Interviewer: The target is a bacterial DUF5615 domain-containing protein, possibly one domain of it: MRILLDENLDWRLARDLPEHTVESVPRIGWAGLTNGQLFVHAEDRFDVLITMDAGVTHQRNFGQHKIAVVILQARSNRLADTRPLMPKVLGLLESLESGKAVTVSYEQ

The binder is a nanobody, and its starting sequence is: QLQLVESGGGLVQAGGSMRLSCAASGSIEYLLYGWHRQAPGKQRELVAAISYGKTTYDDSVKGRFTISRDNTKNTVYLQMNSLKVEDTAVYYCARIAFIRKEAEYWGQGTQVTVSS

The two are predicted to dock like this:
Amino acid sequence: MRILLDENLDWRLARDLPEHTVESVPRIGWAGLTNGQLFVHAEDRFDVLITMDAGVTHQRNFGQHKIAVVILQARSNRLADTRPLMPKVLGLLESLESGKAVTVSYEQ
Amino acid sequence: QLQLVESGGGLVQAGGSMRLSCAASGSIEYLLYGWHRQAPGKQRELVAAISYGKTTYDDSVKGRFTISRDNTKNTVYLQMNSLKVEDTAVYYCARIAFIRKEAEYWGQGTQVTVSS
């Protein structure tokens, strides 16, 4: 799948998503977009957004966008804290749906 | 990019069995793979699919076909039992995008011919 890492995540997290096409928001020049602008730019090029910002679900018309969201609930955005969640993310990809968010934490 | 190589096709009598293999050049474990088939003059159709947590089948093959995988060999299998003449087609292995449900990569196909 085509996966976008939000700007609050370390781009090296892409190494934990083998066999996927992974980009990061800063590396493609989209840093600083609002959540609404991000969805409009991303939904035609990506299938999944991975973020730590749970606030993305509060964006007006969130459920109408053609992109699925994974929310990482880690101790911090540091790679050492986010990488342990990635095996759970890989197992969840099959159940993702456009316009919906799934939250991934250490306890799930 | 990803390479998919099908094998195991050929000629078989109705009521017989056959096993197809799809060797992938990368990991398959967390991905969605499917077997599709295309009969002469027909559109290509999904026959069976396998992912990390589940398998699915077209109604026309339920109980006769079994999809499986070996993650250590990066290989997806289709065991076909109780074959019918109507199962005659080119069988294609594909990697399928979960959300869009569209094939991202196709193999070259392997011919299966079921004779009466």

Where do they meet?

Designer: Every structure and outcome here is a computer's estimate of binding, with nothing measured. Numbering runs sequentially along each chain, without an antibody scheme. In the binder's CDR1, Ser27 and Leu31 meet target Glu19, while Tyr30 rests against target Leu90 and Gly91 on a helix. In CDR2, Ser51 and the Gly53 backbone hydrogen-bond to target Glu94, and Tyr52 lies against Gly91. In CDR3, Arg95 bonds to the backbone of target Glu19, Phe98 contacts target Met1, Leu93 and Glu94, and Ile99 and Arg100 reach target Asp47.

Interviewer: What does p.Glu104Asp do in the binder's CDR3?

Designer: The predicted effect is negative, so the starting design remains the incumbent, the best so far. Glu104 only grazes target Met1. Aspartate keeps the charge on a shorter side chain, but the variant cannot be placed reliably on the target, so its contacts are unknown.

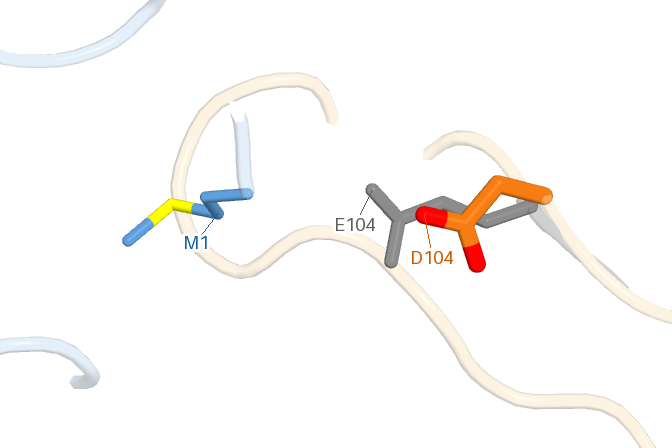
The p.Glu104Asp variant is laid onto the earlier pose near target Met1, with the old side chain gray, the new one orange and the target's residues blue. Here and below, any dashes link polar atoms that lie close in one sampled model; only those that persist from model to model count as bonds in the text.

Interviewer: And p.Glu104Asn, at the same position?

Designer: It is also expected to hurt. Asparagine is shorter and neutral, and no dependable binding arrangement emerges. Reach may matter, since both replacements shorten the side chain, although the faint original contact with target Met1 is thin evidence.

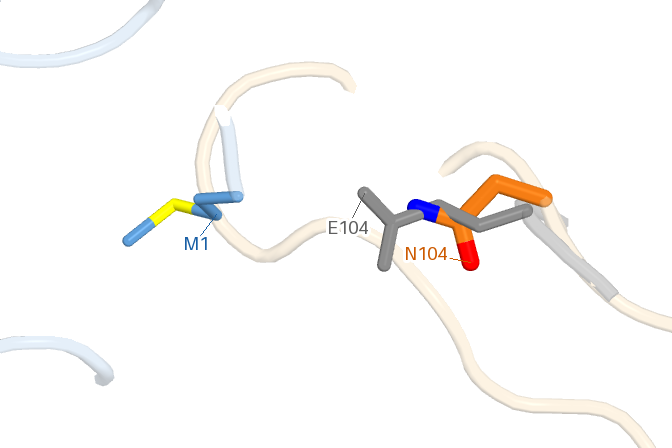
The p.Glu104Asn variant is overlaid on the earlier pose beside target Met1.

Interviewer: What about p.Ile99Tyr, also in CDR3?

Designer: Its predicted effect is negative. Ile99 sits against target Met1 and Asp47, whereas the tyrosine variant has no trustworthy placement. A long aromatic side chain may fit poorly where a compact, branched one lies.

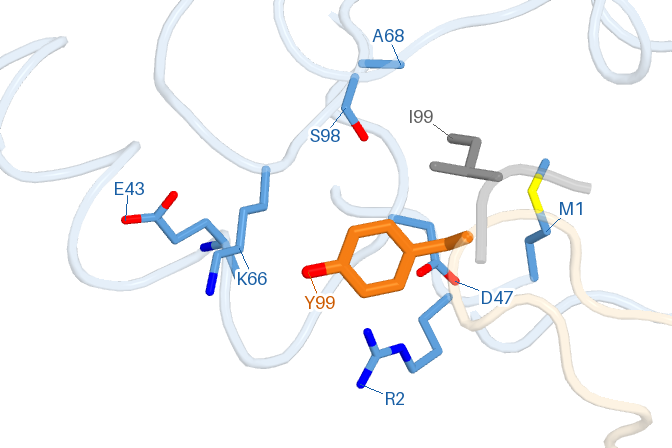
The p.Ile99Tyr variant is laid onto the earlier pose among target Met1, Arg2, Asp47, Lys66 and Ala68.

Interviewer: How does the neighbouring edit, p.Arg100Asp, fare?

Designer: It is expected to hurt. Binder Arg100 forms a salt bridge with target Asp47, though it also lies near the positive target Arg2. With aspartate, the complex is uncertain. I infer that losing the bridge and setting acid against acid outweighs any attraction to Arg2.

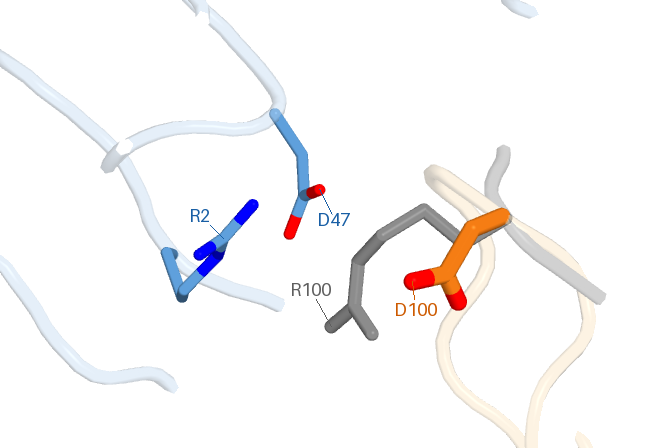
The p.Arg100Asp variant is overlaid on the earlier pose with target Arg2 and Asp47.

Interviewer: What happens with p.Glu104Ser?

Designer: The predicted effect is negative, and the starting design stays. The small hydroxyl side chain gives no reliable arrangement. All three shorter replacements trail glutamate, a preference that its glancing contact with target Met1 doesn't explain.

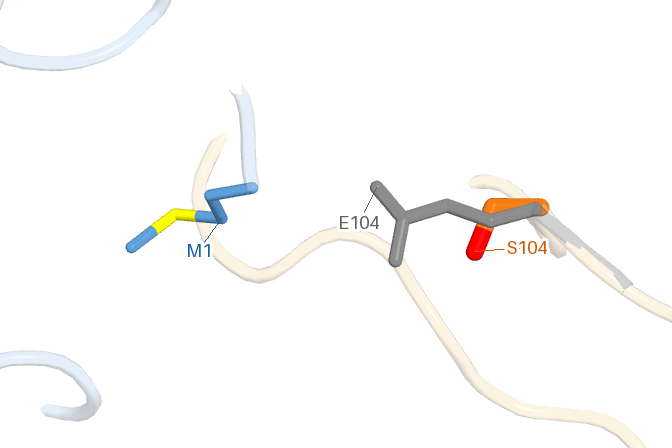
The p.Glu104Ser variant is set on the earlier pose next to target Met1.

Interviewer: In CDR2, what does p.Gly53Thr do?

Designer: The predicted effect is strongly positive, and this variant becomes the incumbent. Glycine offers target Glu94 only a backbone hydrogen bond. Threonine keeps it, adds a side-chain hydrogen bond and nestles against the glutamate. A hydroxyl on a short branch suits a nearby carboxylate, which plausibly explains the gain. Elsewhere, binder Glu104 picks up a hydrogen bond to the backbone of target Met1.

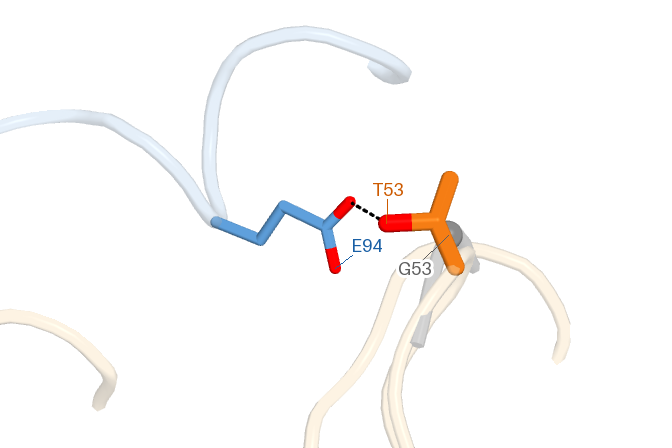
The p.Gly53Thr edit is shown with target Glu94.

Interviewer: With Thr53 carried forward, what about p.Tyr105Arg in CDR3?

Designer: It is expected to help, and it joins the incumbent. Neither residue contacts the target steadily, so the effect is presumably indirect. Binder Arg95 gains a salt bridge with target Glu19, and a close approach between the negative charges of binder Glu104 and target Asp47 disappears. Extra positive charge may suit this acidic site.

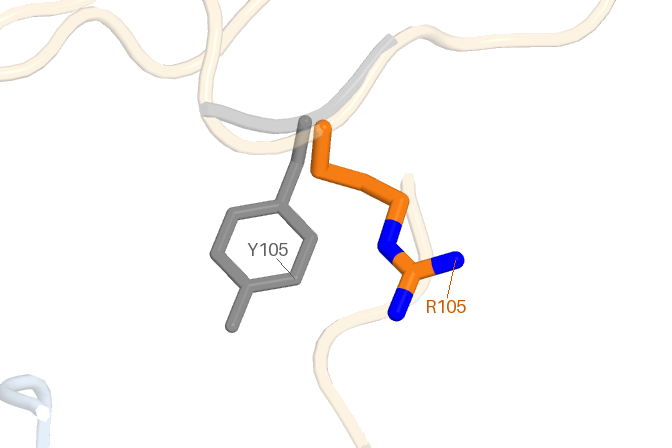
The p.Tyr105Arg edit is shown, with no target residue close enough to draw.

Interviewer: How does p.Thr53Tyr compare?

Designer: It is expected to hurt badly, so Thr53 stays. Threonine engages target Glu94 through both backbone and side chain, while the tyrosine variant has no credible placement. Tyrosine has a hydroxyl too, but its bulky ring probably holds it too far out.

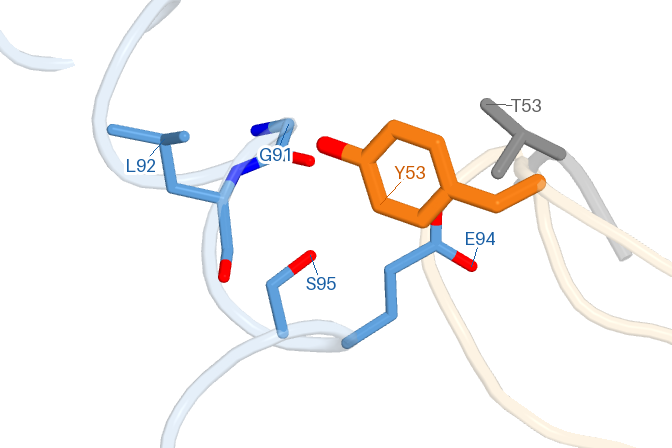
The p.Thr53Tyr variant is laid onto the earlier pose by target Gly91, Leu92, Glu94 and Ser95.

Interviewer: What comes of p.Ala97Asn in CDR3?

Designer: The predicted effect is positive, and the incumbent now carries Thr53, Asn97 and Arg105. Alanine only brushes target Met1. Asparagine lies against it and hydrogen-bonds to target Asp47, a natural partner for an amide donor.

Its neighbours adjust too, which may contribute. Binder Ile99 leaves target Met1 and gains Ala68 and Glu97, while binder Arg100 loses its packing against target Arg2 and bonds to the Glu43 backbone. The salt bridge from binder Arg95 to target Glu19 is lost, so it appears dispensable.

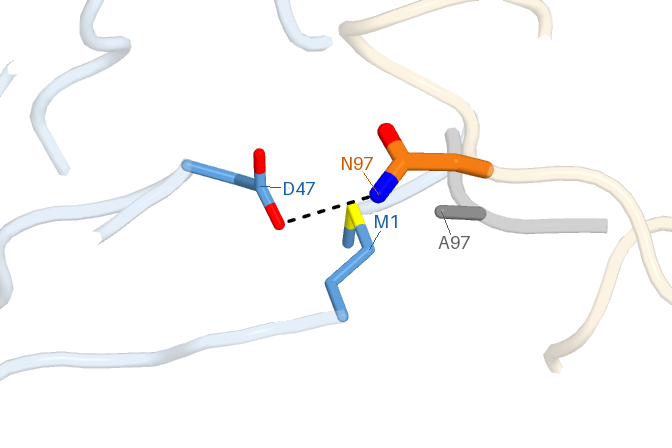
The p.Ala97Asn edit is shown with target Met1 and Asp47.

Interviewer: And p.Tyr52Arg in CDR2?

Designer: The predicted effect is about neutral, so the incumbent keeps tyrosine. Tyr52 rests against target Gly91 and bonds through its backbone to Glu94. Arginine instead hydrogen-bonds to the Gly91 backbone. Binder Ile99 trades target Ala68 for Met1, Thr53 loses its backbone bond to target Glu94, and Arg100 loses its bond to target Glu43. The gains and losses may roughly cancel.

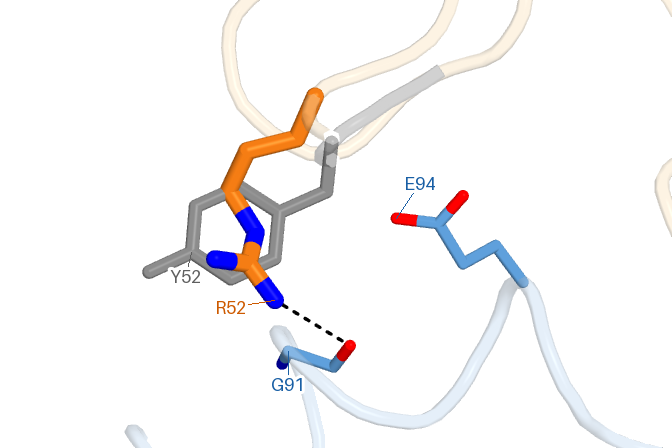
The p.Tyr52Arg edit appears beside target Gly91 and Glu94.

Interviewer: What does p.Ile99Asn do?

Designer: It has a large negative predicted effect. In the incumbent, Ile99 fits against target Asp47, Ala68, Leu96 and Glu97. With asparagine, the binding geometry is unresolved. A polar amide probably serves the nonpolar Ala68 and Leu96 poorly. Together with the earlier tyrosine variant, this suggests that both shape and hydrophobicity matter.

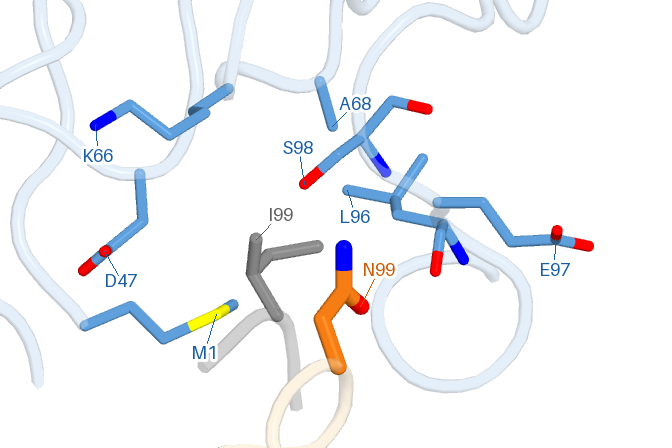
The p.Ile99Asn variant is overlaid on the earlier pose amid target residues including Asp47, Ala68, Leu96 and Glu97.

Interviewer: How about p.Ser51Asn in CDR2?

Designer: That is expected to hurt greatly. Ser51 hydrogen-bonds to target Glu94, and the variant cannot be positioned with any certainty. Asparagine can also donate a hydrogen bond, so the likely problem is its greater size or different geometry.

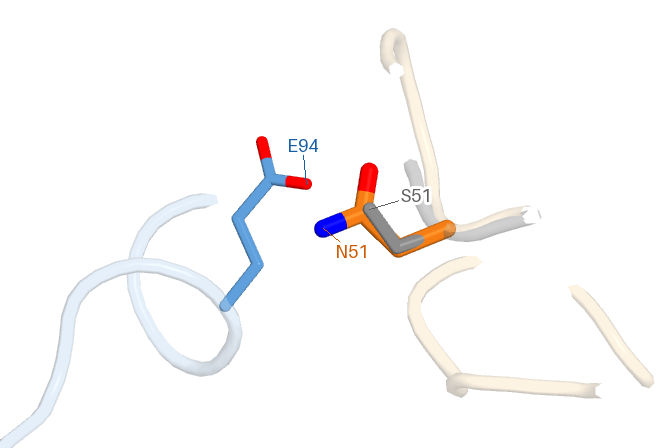
The p.Ser51Asn variant is set on the earlier pose near target Glu94.

Interviewer: What follows from p.Asn97Phe?

Designer: The predicted effect is strongly negative. Asn97 touches target Met1 and bonds to Asp47, whereas phenylalanine yields no dependable complex. Its ring might suit methionine, but it cannot supply that hydrogen bond and may crowd the site.

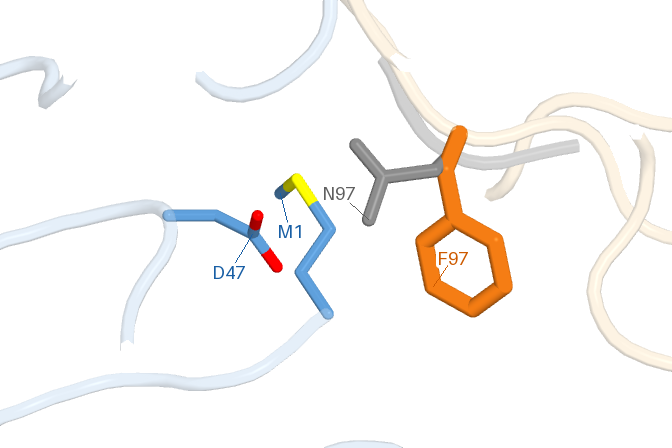
The p.Asn97Phe variant is laid onto the earlier pose with target Met1 and Asp47.

Interviewer: In CDR1, how does p.Tyr30Asn fare?

Designer: It is expected to hurt a great deal. Tyrosine covers target Leu90 and Gly91, while asparagine reaches only Leu90. Binder Tyr52 also loses target Gly91, Thr53 loses its backbone bond to target Glu94, and Ile99 shifts from target Ala68 to Met1. Glycine leaves a helix surface open for a broad ring, and that fit may also steady CDR2.

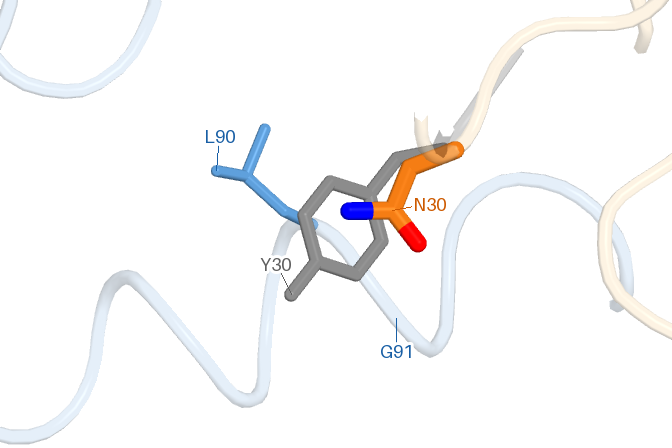
The p.Tyr30Asn edit is shown against target Leu90 and Gly91.

Interviewer: What about p.Ser51Gln?

Designer: The predicted effect is large and negative. Serine's bond to target Glu94 gives way to an arrangement too uncertain to read. Both amides fare far worse than serine, suggesting that there is room here only for a small side chain.

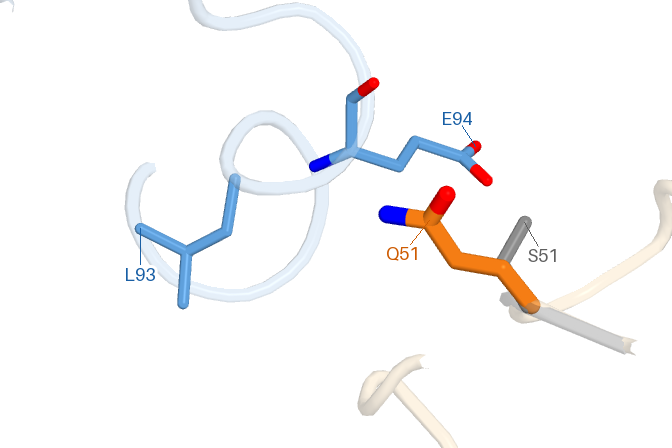
The p.Ser51Gln variant is overlaid on the earlier pose by target Leu93 and Glu94.

Interviewer: What does p.Ser27His do in CDR1?

Designer: Essentially no change is expected, and the incumbent keeps serine. Both residues lie against target Glu19 and hydrogen-bond to it through their own backbone. That bond needs no particular side chain, which probably explains the tolerance.

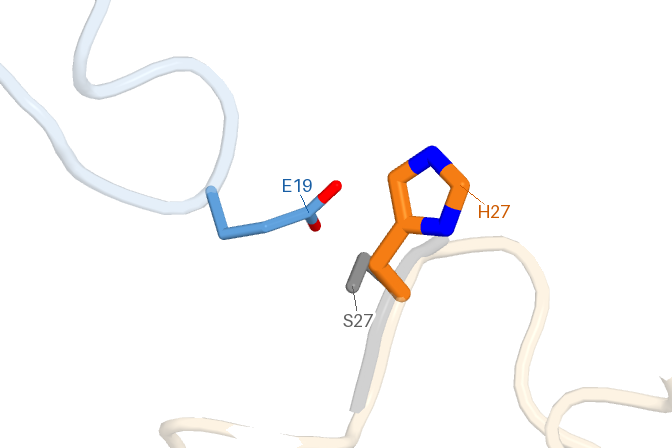
The p.Ser27His edit appears next to target Glu19.

Interviewer: And p.Leu31His, in the same loop?

Designer: It is expected to hurt, so leucine stays. Leu31 rests against target Glu19. Histidine keeps that contact, touches target His20 and bonds to the backbone of target Pro18. However, binder Ser27 loses both its bond and its packing with Glu19. The new contacts seem to be worth less than those they displace.

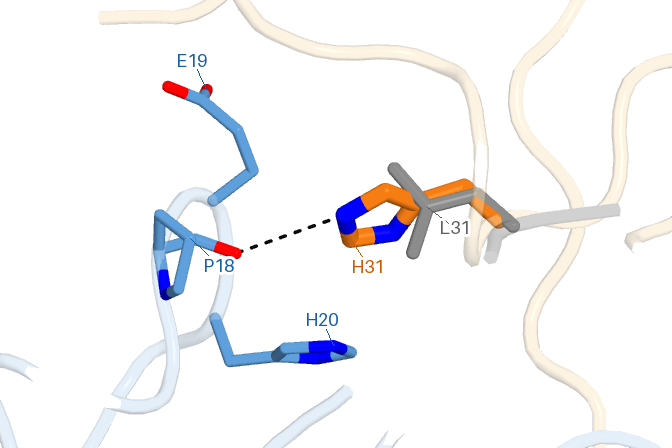
The p.Leu31His edit is shown with target Pro18, Glu19 and His20.

Interviewer: Which variant ranks highest overall?

Designer: The one carrying p.Gly53Thr, p.Ala97Asn and p.Tyr105Arg. Its predicted binding is far better than the starting design's, and its interface is modelled with confidence. Its sequence is: QLQLVESGGGLVQAGGSMRLSCAASGSIEYLLYGWHRQAPGKQRELVAAISYTKTTYDDSVKGRFTISRDNTKNTVYLQMNSLKVEDTAVYYCARINFIRKEAERWGQGTQVTVSS

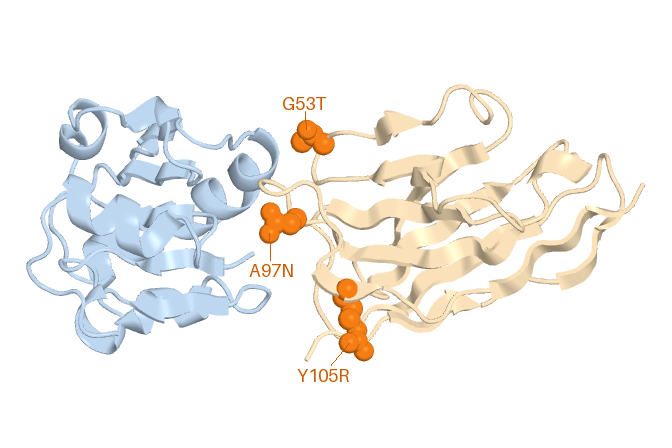
The whole final complex shows the target in pale blue and the binder in pale orange, with side chains that differ from the start as orange spheres.

Interviewer: What does this target want from a binder?

Designer: The predictions favor well-fitted hydrogen-bond donors around its acidic residues. Target Glu94 pairs with small hydroxyl side chains, binder Ser51 and Thr53. Target Asp47 pairs with the amide of binder Asn97 and the positive charge of Arg100.

Around those bonds, they favor an aromatic ring at binder position 30 over target Leu90 and Gly91, a branched hydrophobe at 99 beside target Ala68 and Leu96, and leucine at 31 against target Glu19. Binder Arg95 and Phe98 also sit in the interface, though no variant tests them. At the edge, the predictions prefer binder Arg105 and Glu104 for less clear reasons, especially as Glu104 again lies near target Asp47 in the final complex. Binder positions 27 and 52 each tolerate the one replacement tried.

The predictions disfavor larger amides at binder position 51, bulky rings at 53, 97 and 99, asparagine at 30 or 99, histidine at 31, an acid at 100 and shorter side chains at 104.